# Reading a nanobody's interface with a MoaD/ThiS family protein

The target is a MoaD/ThiS family protein from Anaerotruncus colihominis, or possibly one domain of it.

Target sequence: MGTDCNVTLRASCANQPDELHVYSRQVAKGILLLELLKRLALEEPFVQEFLFNPAEGRLYPYHLLIWKDRMLLPRELDQFIIMQPELELKIVPFVSGG

The binder is a nanobody (VHH), and its starting sequence is: QVQLVESGGGLVQAGGSLRLSCTASGRTSSIILVAWFRQAPGKEREFLATVRWSNGFTYYMDSVKGRFTISRDKGKNTVYLQMDSLKPEDTAVYYCTAVVYDGTLYDYWGQGTQVTVSS

A model of the two together, with the target as the first chain:
Amino acid sequence: MGTDCNVTLRASCANQPDELHVYSRQVAKGILLLELLKRLALEEPFVQEFLFNPAEGRLYPYHLLIWKDRMLLPRELDQFIIMQPELELKIVPFVSGG
Amino acid sequence: QVQLVESGGGLVQAGGSLRLSCTASGRTSSIILVAWFRQAPGKEREFLATVRWSNGFTYYMDSVKGRFTISRDKGKNTVYLQMDSLKPEDTAVYYCTAVVYDGTLYDYWGQGTQVTVSS
Repeated sequence: MGTDCNVTLRASCANQPDELHVYSRQVAKGILLLELLKRLALEEPFVQEFLFNPAEGRLYPYHLLIWKDRMLLPRELDQFIIMQPELELKIVPFVSGG
Repeated sequence: QVQLVESGGGLVQAGGSLRLSCTASGRTSSIILVAWFRQAPGKEREFLATVRWSNGFTYYMDSVKGRFTISRDKGKNTVYLQMDSLKPEDTAVYYCTAVVYDGTLYDYWGQGTQVTVSS
């Protein structure tokens, strides 16, 4: 069994920007972030509906994916390899109400 | 396709100011946001700030909040980064990036502009 990574995703969606949703998963070291997000969307209806489109492999428009001091761009999702024992990610809605 | 050209970089003393520009061309109607990043030698790319194209709403990283201001001029297809109170640690190549929605999301990058802050 390979070394696992604990991933925590703290997310708010544009429809409910003040409500924080937290998802935690243990994954094998070396999996792509894209694959984790696809899996999470398939397992969590809220993620699939409001945050991440698994068929397109992309966040829905007006959501920022933040890791530390980085904003991860659409094409970076299949380039980000999860190697950290603890990985914390944020999805932040990028909208004005309305 | 969107093309981005940064300008306004240069050499400035600590405590000084610079204004960077990022001009978009091509299929600019599909741009949803423009962001500024920077990369210093030997460091990973750092996200600084972004502006939503349609309404000018902004988001800043804490490291630059209060010192940097992002804005856009839709008539000129241009995004600005006003950088005040510059420090030597702000020395980096600054990049603008556009995220475009056309059935799915795409990102496009500028070539970068060098900012050097001396003491």

The site includes hydrophobic target residues such as L64, I66, M71, L73 and F94, along with the charged R58, D69, R70, R75 and E76. Numbering runs sequentially along each chain and follows no antibody scheme.

Every structure and effect described here comes from computational prediction, and none is measured. Each variant carries one substitution and is compared with the template, the best design up to that point.

## 1. L33→K

Going by predicted binding, is L33→K one to keep or toss? Toss, as binding is expected to worsen greatly.

The binder's L33, in CDR1, rests against the target's F94. With lysine there, the complex has no reliable modelled arrangement. A likely reason is the cost of burying a charge beside an aromatic ring, away from water.

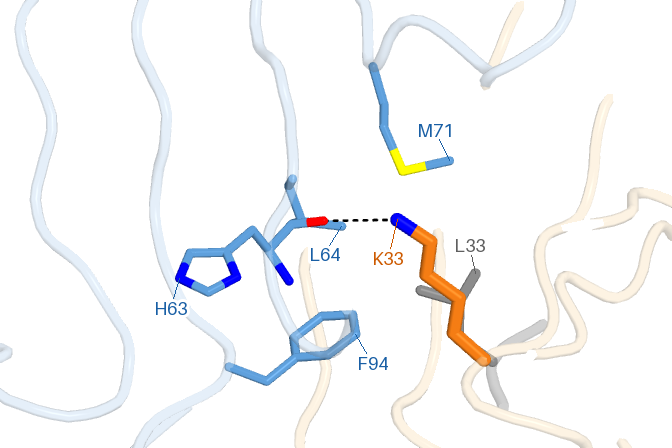
L33→K is shown near target H63, L64, M71 and F94, with the old side chain gray, the new one orange and the target's residues blue. These views use one predicted model apiece and draw its polar contacts as dashes; the text goes by what most predictions agree on, which may be fewer bonds.

## 2. L105→I

Is the L105→I variant expected to keep, gain or lose binding? It is likely to lose a great deal.

In CDR3, L105 lies against target R58 and P74 and makes a backbone hydrogen bond to R58. The isoleucine variant cannot be placed with confidence. Isoleucine is about as hydrophobic as leucine but branches next to the backbone, so shape may be the problem.

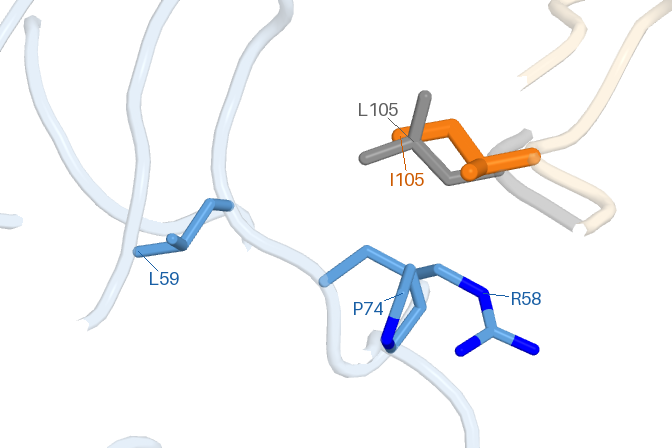
L105→I is shown with target R58, L59 and P74.

## 3. D107→G

After D107→G, is the binder predicted to attach better than before? No, it attaches far less well.

D107, in CDR3, touches target L73, P74 and R75, and it both forms a salt bridge with R75 and hydrogen-bonds to that residue's backbone. Glycine removes the side chain and loosens the loop, and no dependable binding mode emerges. The lost charge pair is a plausible cause.

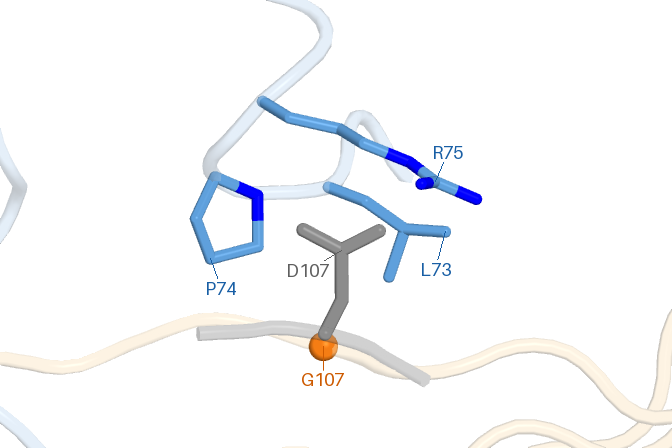
D107→G is laid onto the template's pose, beside target L73, P74 and R75.

## 4. Y101→L

What is Y101→L likely to do to binding? The prediction is that it diminishes it.

The CDR3 residue Y101 sits against the target's P61, whereas the leucine variant's placement is uncertain. Aromatic rings stack well on proline, and leucine may be a poor stand-in for that flat face.

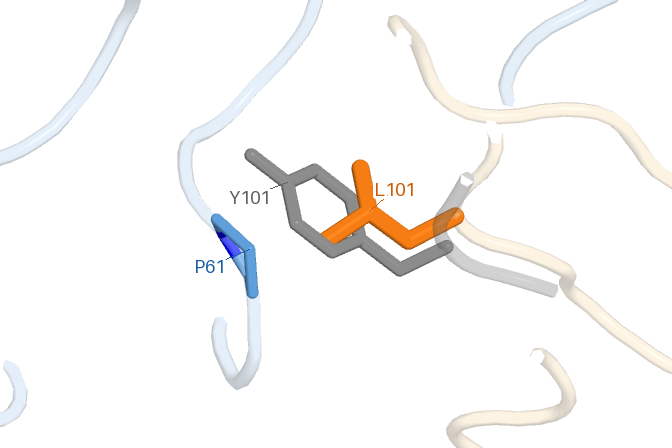
Y101→L is shown with target P61.

## 5. T50→F

Does T50→F bring stronger predicted binding than the template has? No, binding weakens sharply.

T50, in CDR2, meets the target's F94. Adding a second aromatic ring might seem attractive, yet no trustworthy complex results. The space that holds threonine is probably too tight for phenylalanine.

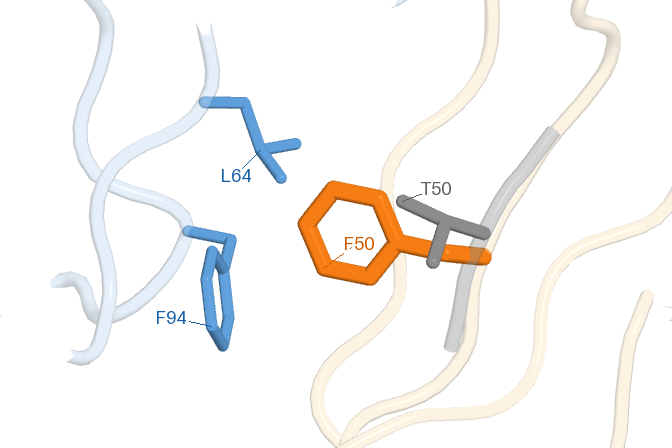
T50→F is shown with target L64 and F94.

## 6. L33→N

How does L33→N alter the modelled interaction with the target? The interaction is greatly diminished.

Asparagine replaces the CDR1 leucine that touches target F94, and the binder finds no convincing position. This side chain is neutral and close to leucine in size, so together with the lysine result it suggests that the spot disfavors polar groups, charged or not.

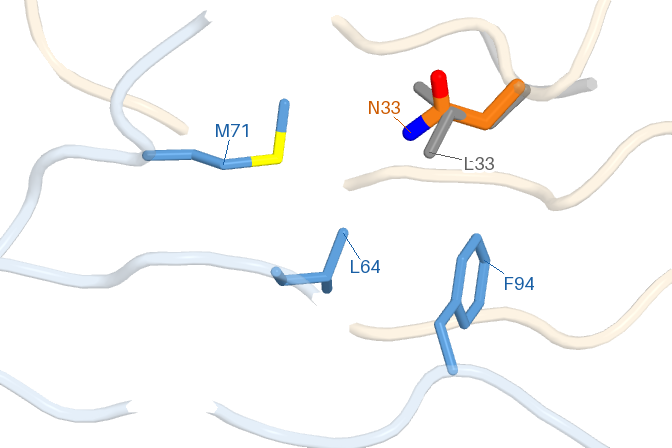
L33→N is laid onto the template's pose, beside target L64, M71 and F94.

## 7. L105→W

Should L105→W be kept or tossed? Kept, since predicted binding improves.

Tryptophan retains this CDR3 position's contacts with target R58 and P74, though the backbone hydrogen bond to R58 goes. Its broad ring may suit arginine and proline, which both pair well with aromatic faces.

The interface also shifts elsewhere. Binder N55 gains a hydrogen bond to target Y62, binder T58 forms a backbone hydrogen bond with target V95, and binder M61 reaches target I66. Meanwhile the binder's I32 leaves target Y62, its F37 leaves target L73, and its E44 loses a salt bridge with target R70. The benefit may therefore be partly indirect. This variant becomes the template.

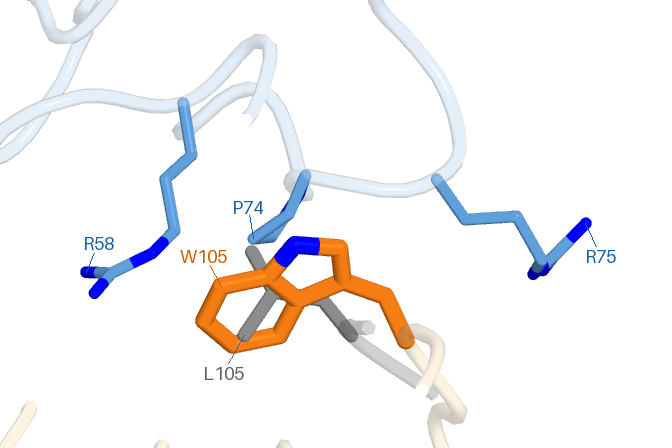
L105→W is shown with target R58, P74 and R75, with the old binder laid onto the new pose.

## 8. D107→N

Would the D107→N variant be expected to hold, gain or lose binding? It is likely to lose heavily.

In the template, binder D107 touches target L73 and R75 and pairs with the charge of R75. Asparagine has nearly the same shape but is neutral, and the predicted complex becomes unreliable. This points to the negative charge more directly than glycine does.

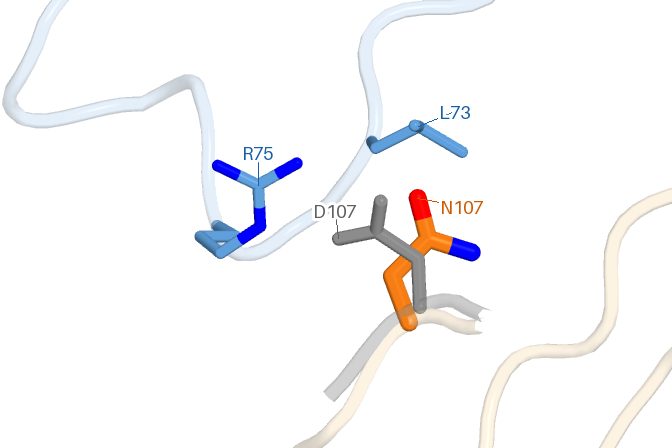
D107→N is laid onto the template's pose, beside target L73 and R75.

## 9. D107→Y

Does the binder attach better in the model after D107→Y? No, it attaches much less well.

Tyrosine could in principle lie against target L73 and R75, as the aspartate does, but it cannot form the salt bridge. No credible arrangement is found, which suggests that added surface does not make up for the charge.

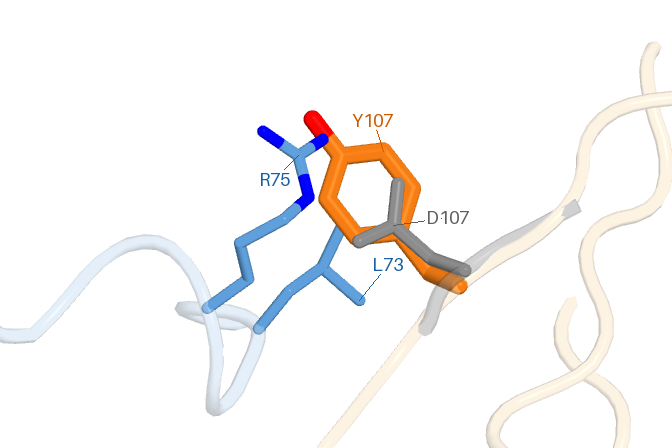
D107→Y is laid onto the template's pose, beside target L73 and R75.

## 10. F57→Q

What effect is F57→Q likely to have on binding? It is expected to reduce it.

F57, in CDR2, spans target Y62, F94, V95 and S96. Glutamine holds on to only F94 and V95. Elsewhere, binder N55 loses its hydrogen bond to target Y62, and binder W105 parts from target R58. A flexible polar chain seems to cover this patch less well than a ring.

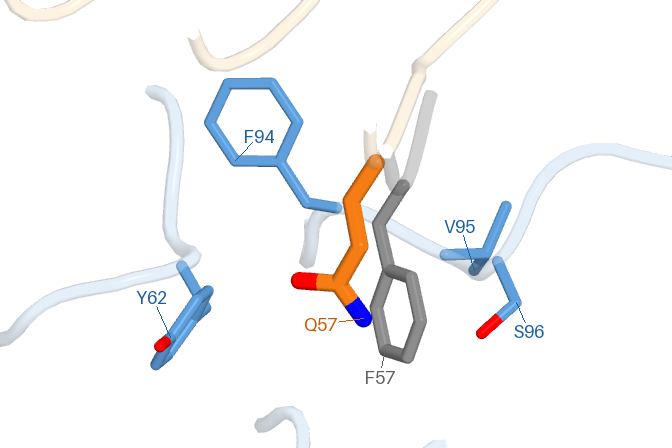
F57→Q is shown with target Y62, F94, V95 and S96.

## 11. T50→K

Is binding predicted to be stronger with T50→K than in the template? No, it becomes far weaker.

Binder T50 now nestles against target L64 as well as F94. Lysine would bring length and charge to this hydrophobic spot, and the variant cannot be reliably positioned. Both replacements tried here are larger than threonine, so crowding could explain both results.

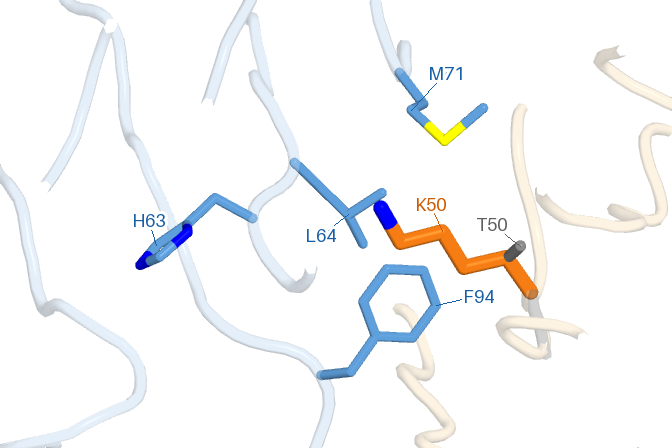
T50→K is laid onto the template's pose, beside target H63, L64, M71 and F94.

## 12. F57→I

How does F57→I change the computed interaction? It weakens it severely.

Isoleucine at this CDR2 position still touches target F94, V95 and S96 but misses Y62. The neighboring binder T58 loses its backbone hydrogen bond with target V95, while binder W109 gains contact with target L73. Hydrophobicity alone appears insufficient, and the ring's reach may matter.

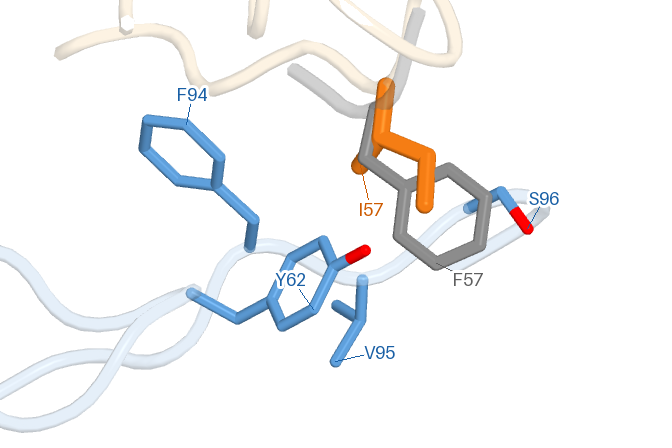
F57→I is shown with target Y62, F94, V95 and S96.

## 13. F57→K

Is F57→K a keep or a toss for binding? A toss, with a steep predicted decline.

Of the target residues that phenylalanine covers, lysine touches only V95, giving up Y62, F94 and S96. Its charged tip probably prefers water to this largely nonpolar surface.

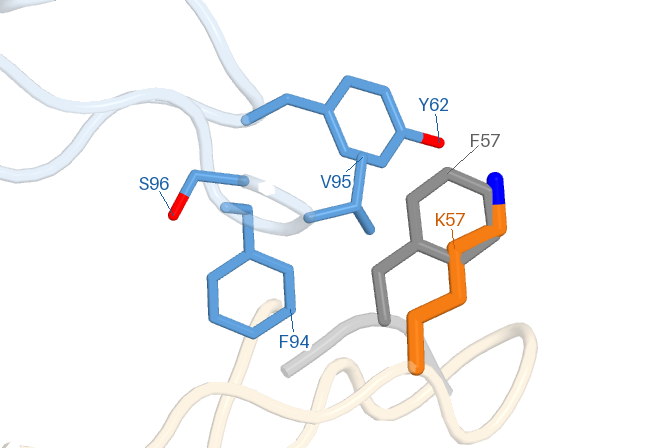
F57→K is shown with target Y62, F94, V95 and S96.

## 14. F57→T

Should we expect the F57→T variant to keep, gain or lose binding? It is likely to lose binding.

Threonine stays in touch with target F94, V95 and S96, but the contact with Y62 disappears, as does the backbone bond between binder T58 and target V95. These losses match those of isoleucine, and the contacts do not explain why threonine's penalty is milder.

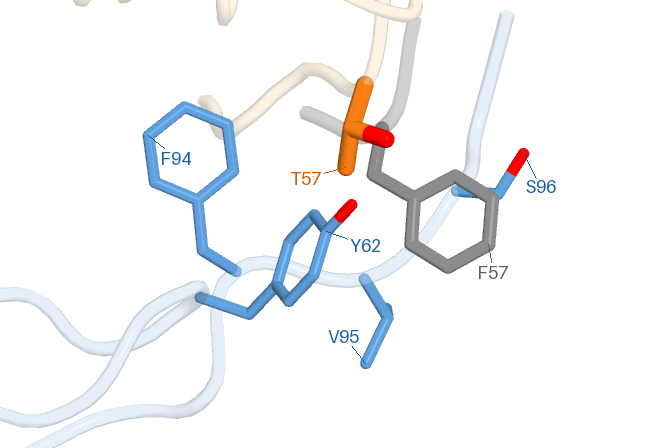
F57→T is shown with target Y62, F94, V95 and S96.

## 15. F57→R

With F57→R, is the binder expected to attach more firmly? No, far less firmly.

Arginine can stack on aromatic rings such as target Y62 and F94, yet phenylalanine's contacts give way to a complex too uncertain to interpret. As with lysine, a long, positively charged side chain seems ill suited here.

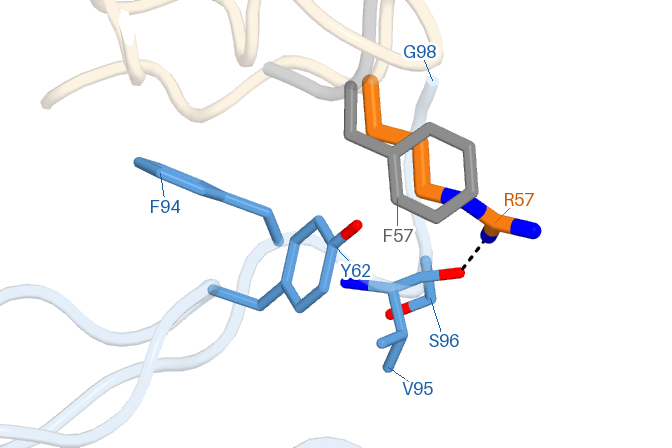
F57→R is shown with target Y62, F94, V95, S96 and G98.

## 16. L33→M

What is L33→M likely to do to binding? It is predicted to enhance it.

Where the CDR1 leucine touches only target F94, methionine also reaches L64 and M71, although binder W105 loses contact with target R58. Longer and more flexible, methionine probably fills the hydrophobic patch better without the polarity of lysine or asparagine. This variant, carrying M33 and W105, becomes the template.

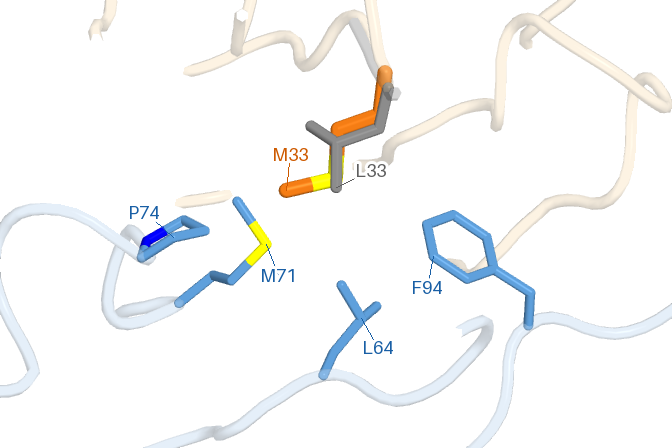
L33→M is shown with target L64, M71, P74 and F94.

## 17. D107→N

On this template, does D107→N bring about stronger predicted binding? No, binding falls steeply.

Binder D107 still touches target L73 and forms its salt bridge with R75, and the neutral amide again leaves the placement in doubt. The extra packing from binder M33 apparently cannot replace that charge pair.

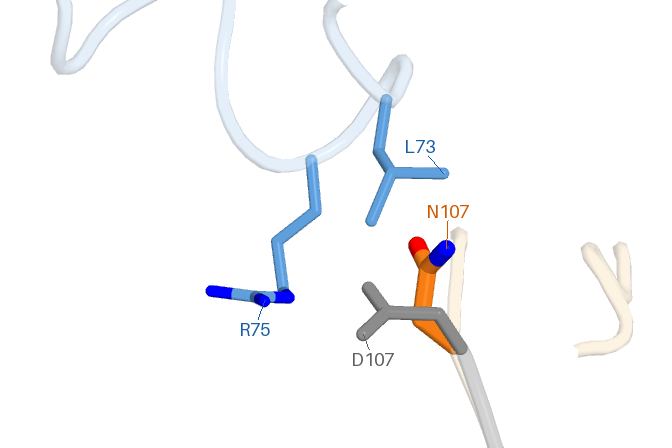
D107→N is laid onto the template's pose, beside target L73 and R75.

## 18. T58→W

How does T58→W affect the modelled interaction? The interaction is enhanced.

The binder's T58, in CDR2, engages target V95 through a backbone-to-backbone hydrogen bond. Tryptophan preserves that bond and adds packing against V95. The gain plausibly comes from laying a large nonpolar surface over a residue the backbone already holds. This variant becomes the template.

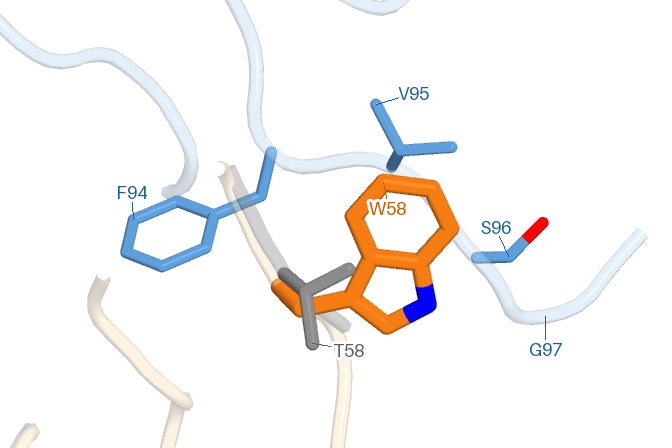
T58→W is shown with target F94, V95, S96 and G97.

## 19. R52→K

Is R52→K worth keeping or better tossed? Better tossed, as predicted binding worsens.

R52, in CDR2, lies against target Y62 and F94. Lysine has the same charge and the same partners, so the contacts alone do not explain the decline. Arginine's flat guanidinium group may sit better against aromatic rings.

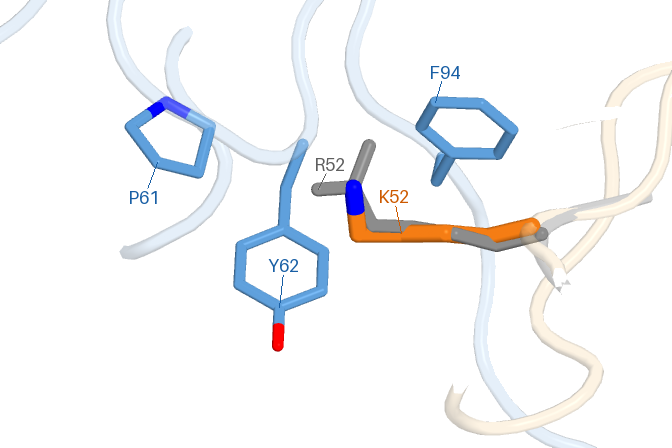
R52→K is shown with target P61, Y62 and F94.

## The resulting design

The best design overall combines L33→M, T58→W and L105→W. It has a confidently modelled interface and is predicted to bind far better than the starting nanobody.

Final sequence: QVQLVESGGGLVQAGGSLRLSCTASGRTSSIIMVAWFRQAPGKEREFLATVRWSNGFWYYMDSVKGRFTISRDKGKNTVYLQMDSLKPEDTAVYYCTAVVYDGTWYDYWGQGTQVTVSS

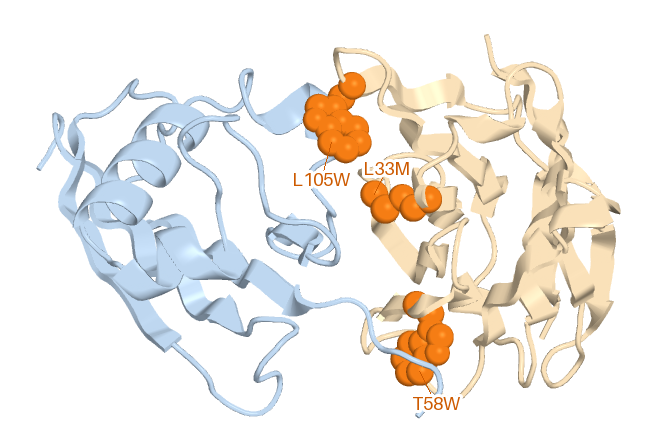
The whole final complex is shown with the target pale blue, the binder pale orange and the side chains that differ from the start as orange spheres.

## What this target wants from a binder

The predictions favor close, well-shaped packing around the target's F94. In the binder, that means a flexible nonpolar methionine at 33 to reach target L64 and M71, a small residue at 50, arginine over lysine at 52, and phenylalanine at 57 to span target Y62 through to F94, V95 and S96. Tryptophan at binder position 58 adds cover for target V95 while keeping the backbone hydrogen bond.

In CDR3, they favor tryptophan at 105 against target R58, P74 and R75, tyrosine over leucine at 101, and a negatively charged aspartate at 107 opposite target R75. The binder's framework also takes part, with F47 on target I66, R70 and M71 and R45 paired with target E76, though no variant tests these positions.

The changes to avoid, according to the predictions, are polar or charged side chains at binder position 33, bulk at 50, loss of the ring at 57, isoleucine at 105 and removal of the charge at 107.